# Minibinder design against a putative Bdellovibrio transcriptional regulator

Target sequence: MSDTSQLKTVQDESSDSQKGKKRDRSASEERLIAAGIEIFSKHGYDGSTTKLIAKKADVNESLIGRYFDGKEGLLLTIVERFIEEMRNEELEYPPQETLADELVKYVEFKVAKSHERDCLGKIIICQCLTDNKFRKKALERIPMFADPKLVARMARFQQQGQIKDNITSDEIAEEIETYLHGAFLFDLILSETPEEEVVKSARRFIGHYTAGITKP

Starting minibinder: MLTNEEFFRRIMLFQAKRVERMLKREGDEELLKEVEKAIEKFEKGGDDAAQELLAFIYDYYKSRR

Folding the sequences together gives this model.
Amino acid sequence: MSDTSQLKTVQDESSDSQKGKKRDRSASEERLIAAGIEIFSKHGYDGSTTKLIAKKADVNESLIGRYFDGKEGLLLTIVERFIEEMRNEELEYPPQETLADELVKYVEFKVAKSHERDCLGKIIICQCLTDNKFRKKALERIPMFADPKLVARMARFQQQGQIKDNITSDEIAEEIETYLHGAFLFDLILSETPEEEVVKSARRFIGHYTAGITKP
Amino acid sequence: MLTNEEFFRRIMLFQAKRVERMLKREGDEELLKEVEKAIEKFEKGGDDAAQELLAFIYDYYKSRR
Repeated sequence: MSDTSQLKTVQDESSDSQKGKKRDRSASEERLIAAGIEIFSKHGYDGSTTKLIAKKADVNESLIGRYFDGKEGLLLTIVERFIEEMRNEELEYPPQETLADELVKYVEFKVAKSHERDCLGKIIICQCLTDNKFRKKALERIPMFADPKLVARMARFQQQGQIKDNITSDEIAEEIETYLHGAFLFDLILSETPEEEVVKSARRFIGHYTAGITKP
Repeated sequence: MLTNEEFFRRIMLFQAKRVERMLKREGDEELLKEVEKAIEKFEKGGDDAAQELLAFIYDYYKSRR
């Protein structure tokens, strides 16, 4: 009798989230992030409420305020996560023989990976259009500097003597990232230009750009 | 290294110049003058100028098929 009663209590405690308070908070944060991605994507920023997000996540609405400082902080956390994920991804293609081919492969890889993030791009653009305070906060939190993996790949071409002496690997990566941000946000996401056409336009840009910075 | 703000400005100007070229090819003189004015205001700075230029670029791409 007594052991069965205590086992039920332990099961109820396990079922009622008595396990690891730190793990429970982390799990609730992850559920809120996942729910935020879905709800923002479906309803837009203004059409999404903390109540709707919390319901989707199956957690208490007050946790959004507590964990993220509200809907705005949740959106910024989501975007930060996506950017970190992109920067942590290995460049899953072999080194190329020419700078131009290397940069085209980089763009092809990033465009192929962007499909999962189209909804966030629309949300960020719309929010930046309507809220200068949001735009400034986004610029403070979201890294925009060049992908270190791309910079590292450019160093090989400099060591091989393919690149003129008046430009650095960082500068090349910055130019490519500037192009890619524009192509991603405006061509791919807003205009819904097919990926093949985005890559085709990128090949033309890269061809002209690299012709100006490579040694014959 | 560029700061995030400097990077944002480069992206905005790069994209605005691209829209300018497309408007020239389309022959839309009225919108071309408008984007040129928006670029000038943006280069002088200010939060409102940045928002106005972003809105122009957004509207341009949204209006395309």

All structures and binding effects described here were computed, not measured, and however plausible they remain predictions.

## Around the target's Phe186 and Met144

Step 1, Y61F, was favored by the calculation and became the template, the design on which further swaps were made. In binder helix 3, Tyr61 had rested on target Phe186 and Leu190. Phe61 stayed against Phe186, lost Leu190 in this model and formed a backbone hydrogen bond to target Ser191. Binder Arg65 also gained a salt bridge to target Glu192, while binder Arg10 lost one to target Glu174. Removing the hydroxyl probably suited this hydrophobic patch.

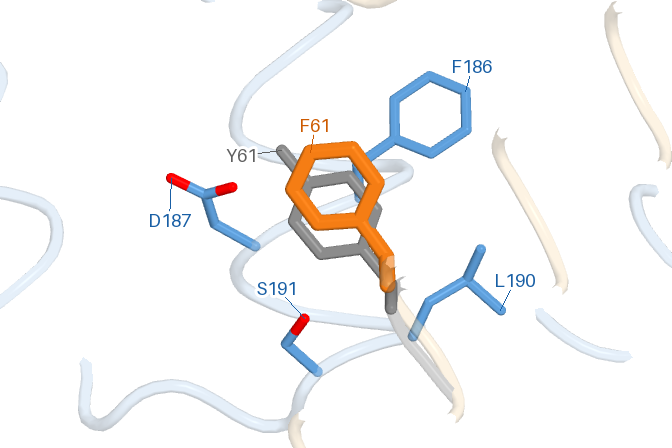
Y61F near target Phe186, Leu190 and Ser191, with the old side chain in gray, the new one in orange and target residues in blue. Dashes in these pictures mark polar contacts in a single prediction; the text counts only contacts that most of the models share.

In step 2, F7K was predicted to be deleterious, and Phe7 was kept. This helix 1 ring had covered target Met144, Phe145, Glu174 and Glu177. Lysine held only Met144, through packing and a hydrogen bond to its backbone. A slender, flexible chain apparently could not replace the ring's broad surface.

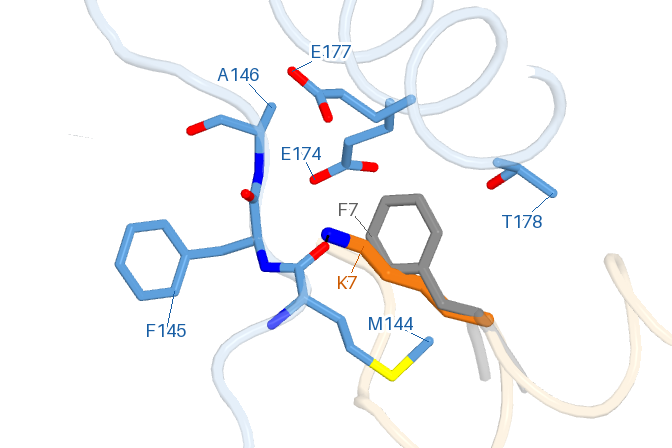
F7K beside target Met144, Phe145, Glu174 and Glu177.

K37R, in step 3, was predicted to be neutral and was not adopted. Neither lysine nor arginine at this helix 2 position made steady contact with the target, and the charge was unchanged.

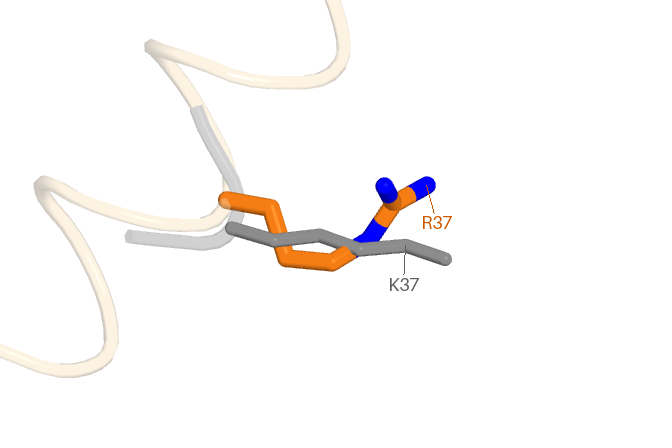
K37R, with no target residue close enough to be drawn.

The calculation strongly favored Q15N in step 4, and it joined the template. Gln15 in binder helix 1 had lain against target Gly182 and Phe186, whereas asparagine, one methylene shorter, touched only Phe186. Farther off, binder Arg65 traded packing on target Leu190 for a hydrogen bond to its backbone. These contacts hardly explained so large a gain, although a shorter side chain may have let the helices sit together more comfortably.

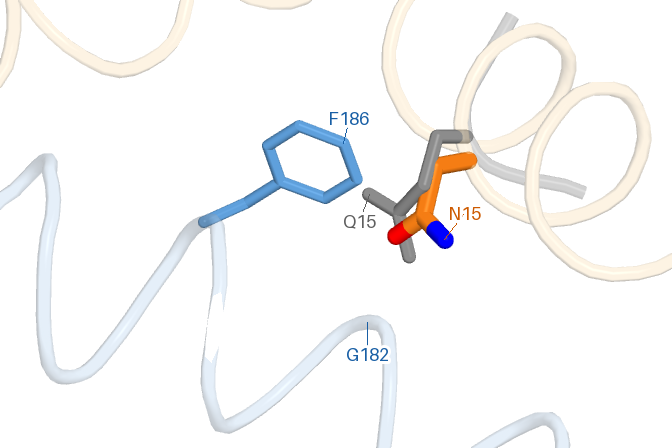
Q15N facing target Gly182 and Phe186.

## The binder's terminal regions

Step 5 combined F7R+R65K, with a neutral predicted effect, so the template stood. Arg7 retained the packing on target Met144 and Phe145 and formed a salt bridge with target Glu174. Its flat, charged tip may have replaced the ring better than lysine had. In the binder's C-terminal loop, Lys65 kept the salt bridge to target Glu192 but lacked arginine's hydrogen bond to the Leu190 backbone.

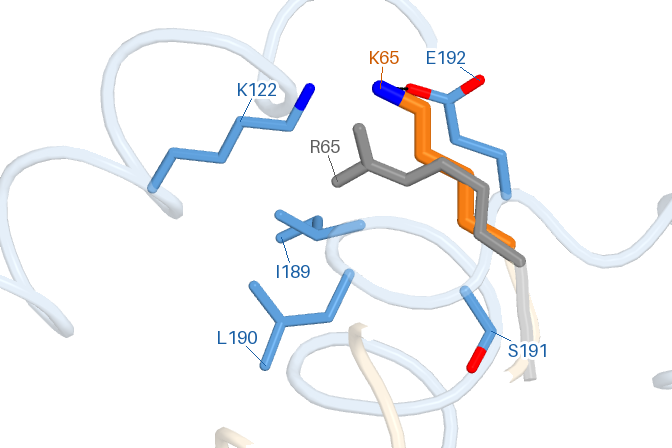
R65K near target Lys122, Leu190, Ser191 and Glu192.

Step 6, the reversion F61Y, was strongly disfavored by the calculation and was dropped. Both rings at binder position 61 contacted target Phe186 and Leu190, with a backbone hydrogen bond to Ser191, so the contacts did not account for the difference. Together with step 1, the result suggested a cost for placing a hydroxyl against this nonpolar surface.

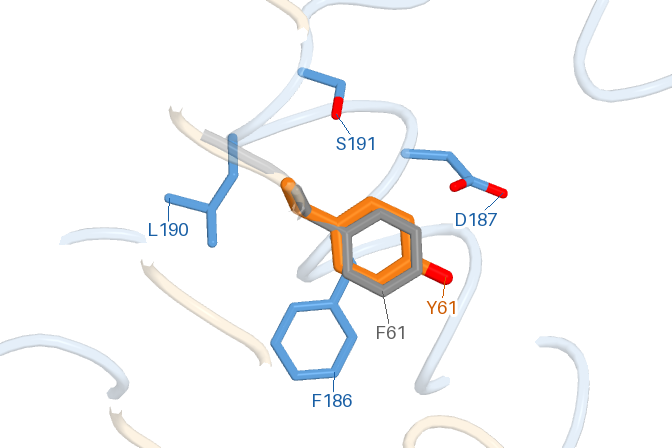
F61Y against target Phe186, Leu190 and Ser191.

On its own in step 7, R65K made no appreciable difference to the prediction, and Arg65 stayed. Lysine again paired with target Glu192. It gave up the hydrogen bond to Leu190 but also avoided the nearby positive charge of target Lys122. Binder Asp47 lost its salt bridges to target Arg135 and Lys136 at no evident cost. This result implied that F7R had also been roughly neutral in step 5.

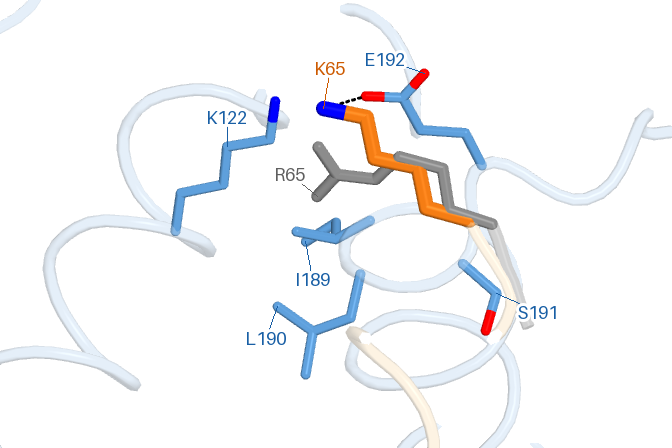
R65K alongside target Lys122, Leu190 and Glu192.

## Helix 1 and the polar contacts

F14Q+N15Q, step 8, was disfavored by the calculation and left behind. In binder helix 1, Phe14 had nestled against target Thr178, Tyr179 and Phe205, but glutamine only grazed Thr178 and Tyr179. Gln15 regained its contact with target Gly182. Losing aromatic packing could have hurt, but the pair also undid the swap favored in step 4, so the cost could not be assigned to Gln14.

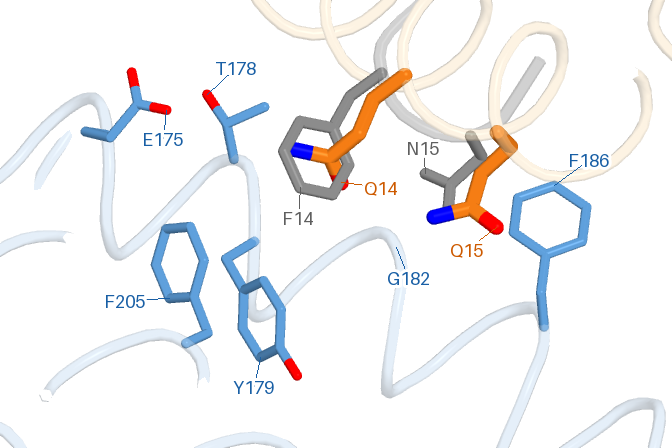
F14Q+N15Q with target Thr178, Tyr179, Gly182, Phe186 and Phe205.

In step 9, F7L+F14W was predicted to be highly deleterious, and both phenylalanines were retained. The complex could not be modelled reliably, leaving no new contacts to read. Leucine may have covered too little around target Met144, or tryptophan may have crowded the site by target Tyr179 and Phe205.

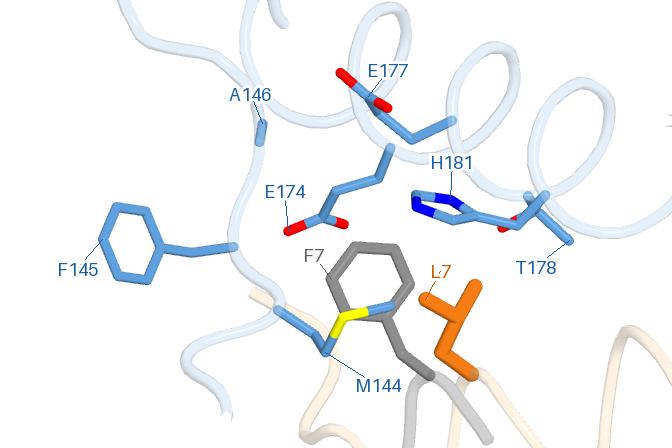
F7L near target Met144, Phe145, Glu174 and Glu177.

The calculation strongly disfavored R18N+Q51N in step 10, and the pair was discarded. Arg18 in binder helix 1 had formed a salt bridge with target Asp187, while Gln51 in helix 3 had hydrogen-bonded to target Asn132 and the Leu129 backbone. The binder now adopted a different pose, with Asn18 against target Glu174, Glu175 and Thr178, and Asn51 just brushing target Arg135. The longer side chains may have helped fix the binder's orientation, though their separate roles were unresolved.

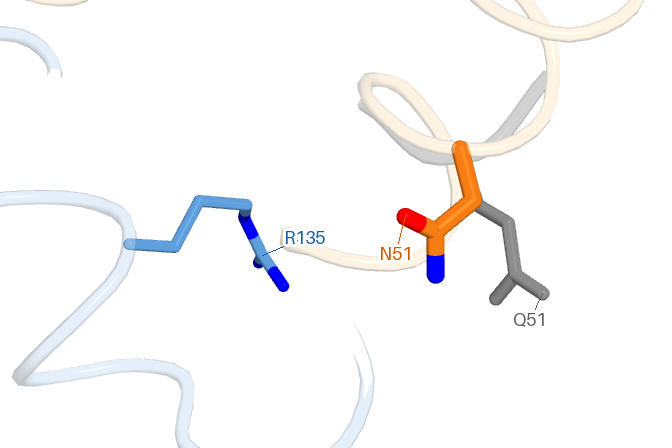
Q51N near target Arg135, with the old binder laid onto the new pose.

## The hydrophobic face and the periphery

Step 11, Y58L, had a large deleterious effect in the prediction and was not kept. Tyr58 in binder helix 3 had lain on target Ile125, Cys126 and Leu190. Leucine kept Ile125 and Leu190, left Cys126 and touched Leu129 and Phe186. Having hydrophobic neighbors was evidently not enough, and the site probably needed the reach and flat shape of the ring.

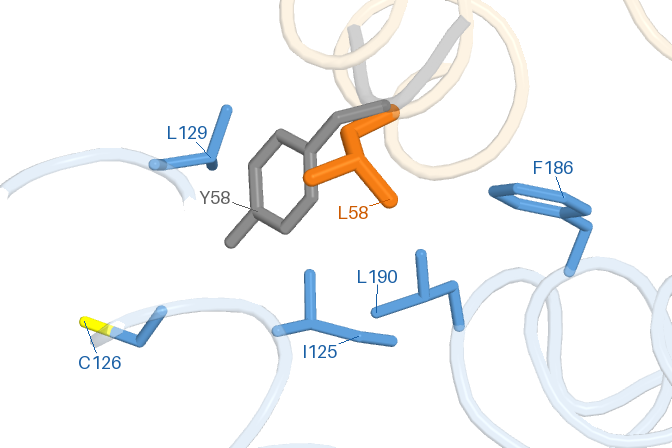
Y58L among target Ile125, Cys126, Leu129, Phe186 and Leu190.

F14L+Y58L, in step 12, was also strongly disfavored, and the template was unchanged. The swaps removed the rings facing target Tyr179 and Ile125, respectively, and no trustworthy pose emerged. Since Y58L alone had carried a large penalty, little could be concluded about Leu14.

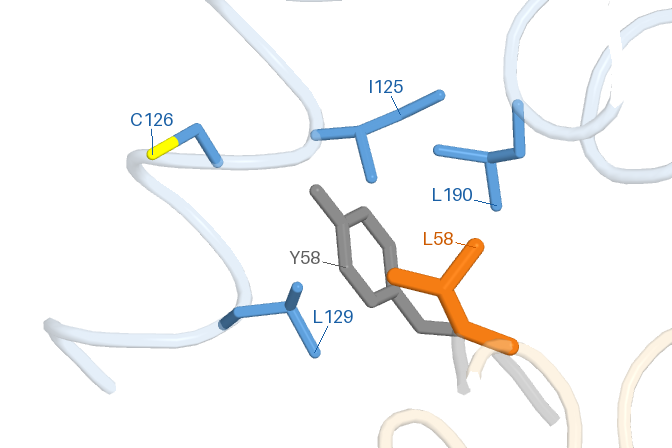
Y58L beside target Ile125, Cys126, Leu129 and Leu190.

For step 13, E5V, the predicted effect was neutral, and Glu5 remained. This helix 1 residue had only skimmed target Leu139, and valine made no lasting contact. Binder Arg65 lost its hydrogen bond to target Leu190 and binder Tyr58 its contact with target Cys126, suggesting that neither was essential.

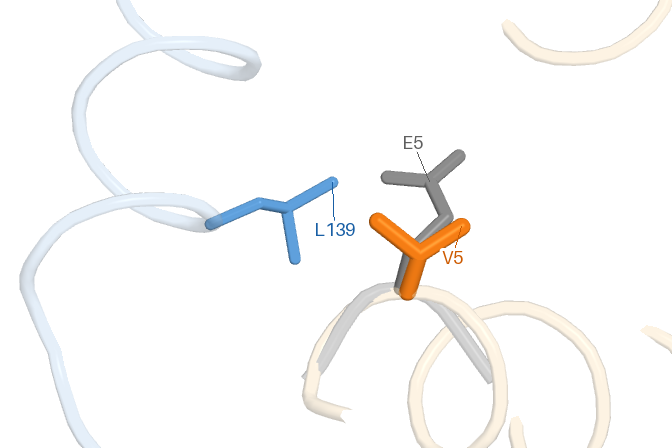
E5V near target Leu139.

Step 14, I11V+I57L, was predicted to be beneficial, and both swaps entered the template. Val11 in binder helix 1 met target Thr178 and His181 as isoleucine had, and Leu57 in helix 3 still rested on target Phe186. Binder Phe7 meanwhile shifted from target Phe145 and Glu174 onto Thr178 and His181. The smaller valine may have made room for that ring, and leucine generally suits a helix better than isoleucine, but neither swap was tested alone.

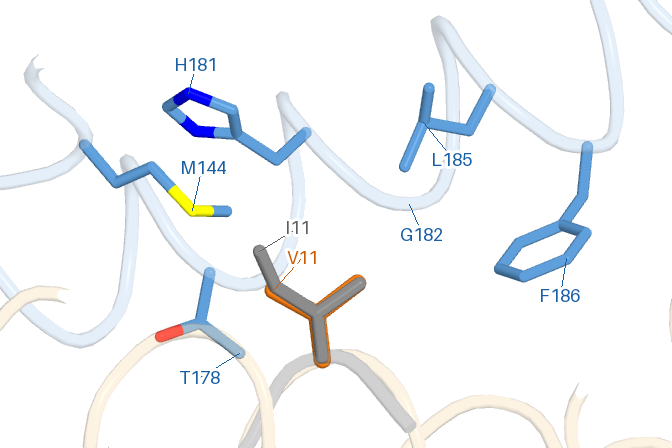
I11V facing target Thr178 and His181.

L23A left the prediction essentially unchanged in step 15 and was not carried forward. Neither side chain at this helix 1 position consistently touched the target. Elsewhere, binder Phe7 regained target Glu174 and binder Asn4 lost its packing on target Met144.

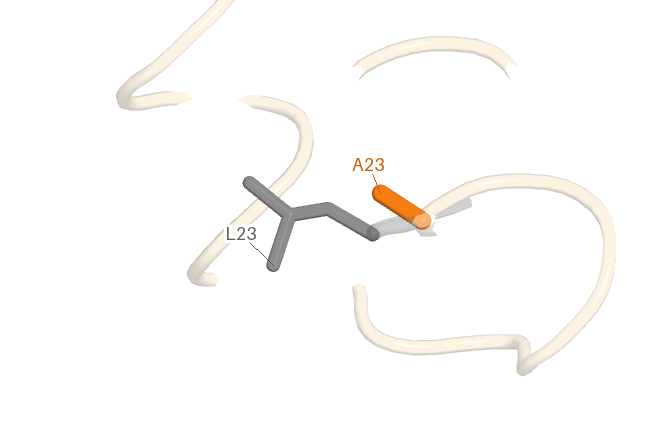
L23A, with no target residue near enough to appear.

In step 16, Y58N+R65F was strongly disfavored by the calculation and was set aside. Binder Asn58 touched target Leu129 and Leu190 but lost tyrosine's contact with Ile125. Binder Phe65 lay on target Ser191, without the salt bridge to Glu192 or the hydrogen bond to Leu190. Losing the ring at 58 was a plausible cause, given step 11, but losing the charge at 65 may have contributed.

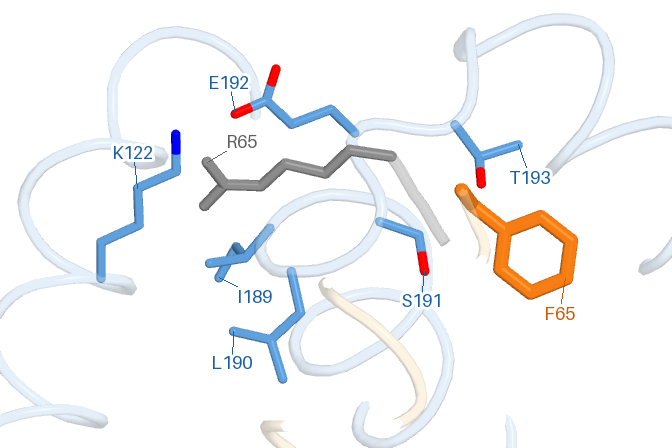
R65F near target Leu190, Ser191 and Glu192.

## What the target wants from a binder

The best design overall was the template from step 14, carrying I11V+Q15N+I57L+Y61F. The calculation strongly favored it over the start, and its interface was modelled with confidence.

Final sequence: MLTNEEFFRRVMLFNAKRVERMLKREGDEELLKEVEKAIEKFEKGGDDAAQELLAFLYDYFKSRR

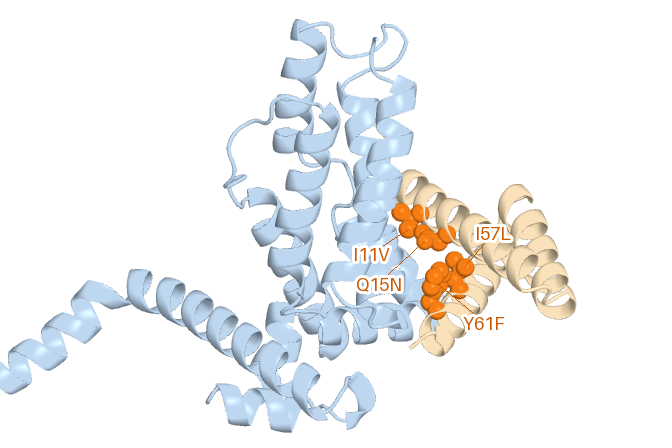
The whole final complex, with the target in pale blue, the binder in pale orange and the side chains that differ from the start as orange spheres.

The predictions favored a largely hydrophobic face built from binder helices 1 and 3. The clearest preferences lay around target Phe186, Leu190 and Ile125: asparagine over glutamine at binder position 15, phenylalanine over tyrosine at 61, and tyrosine over leucine at 58. Val11 and Leu57 were favored as a pair. Position 7 suited a broad side chain against target Met144, with arginine apparently tolerated. Phe14 stayed against target Tyr179 and Phe205, although its replacements were only tested alongside other swaps.

Among the polar contacts, the predictions supported keeping binder Arg18 opposite target Asp187 and binder Gln51 by target Asn132, again on joint evidence. Either arginine or lysine served at 65, opposite target Glu192. The swaps at binder positions 5, 23 and 37 mattered little. The changes to avoid, by these calculations, were lysine at 7, a longer amide at 15, loss of the ring at 58, a hydroxyl at 61, and shortening 18 and 51 together.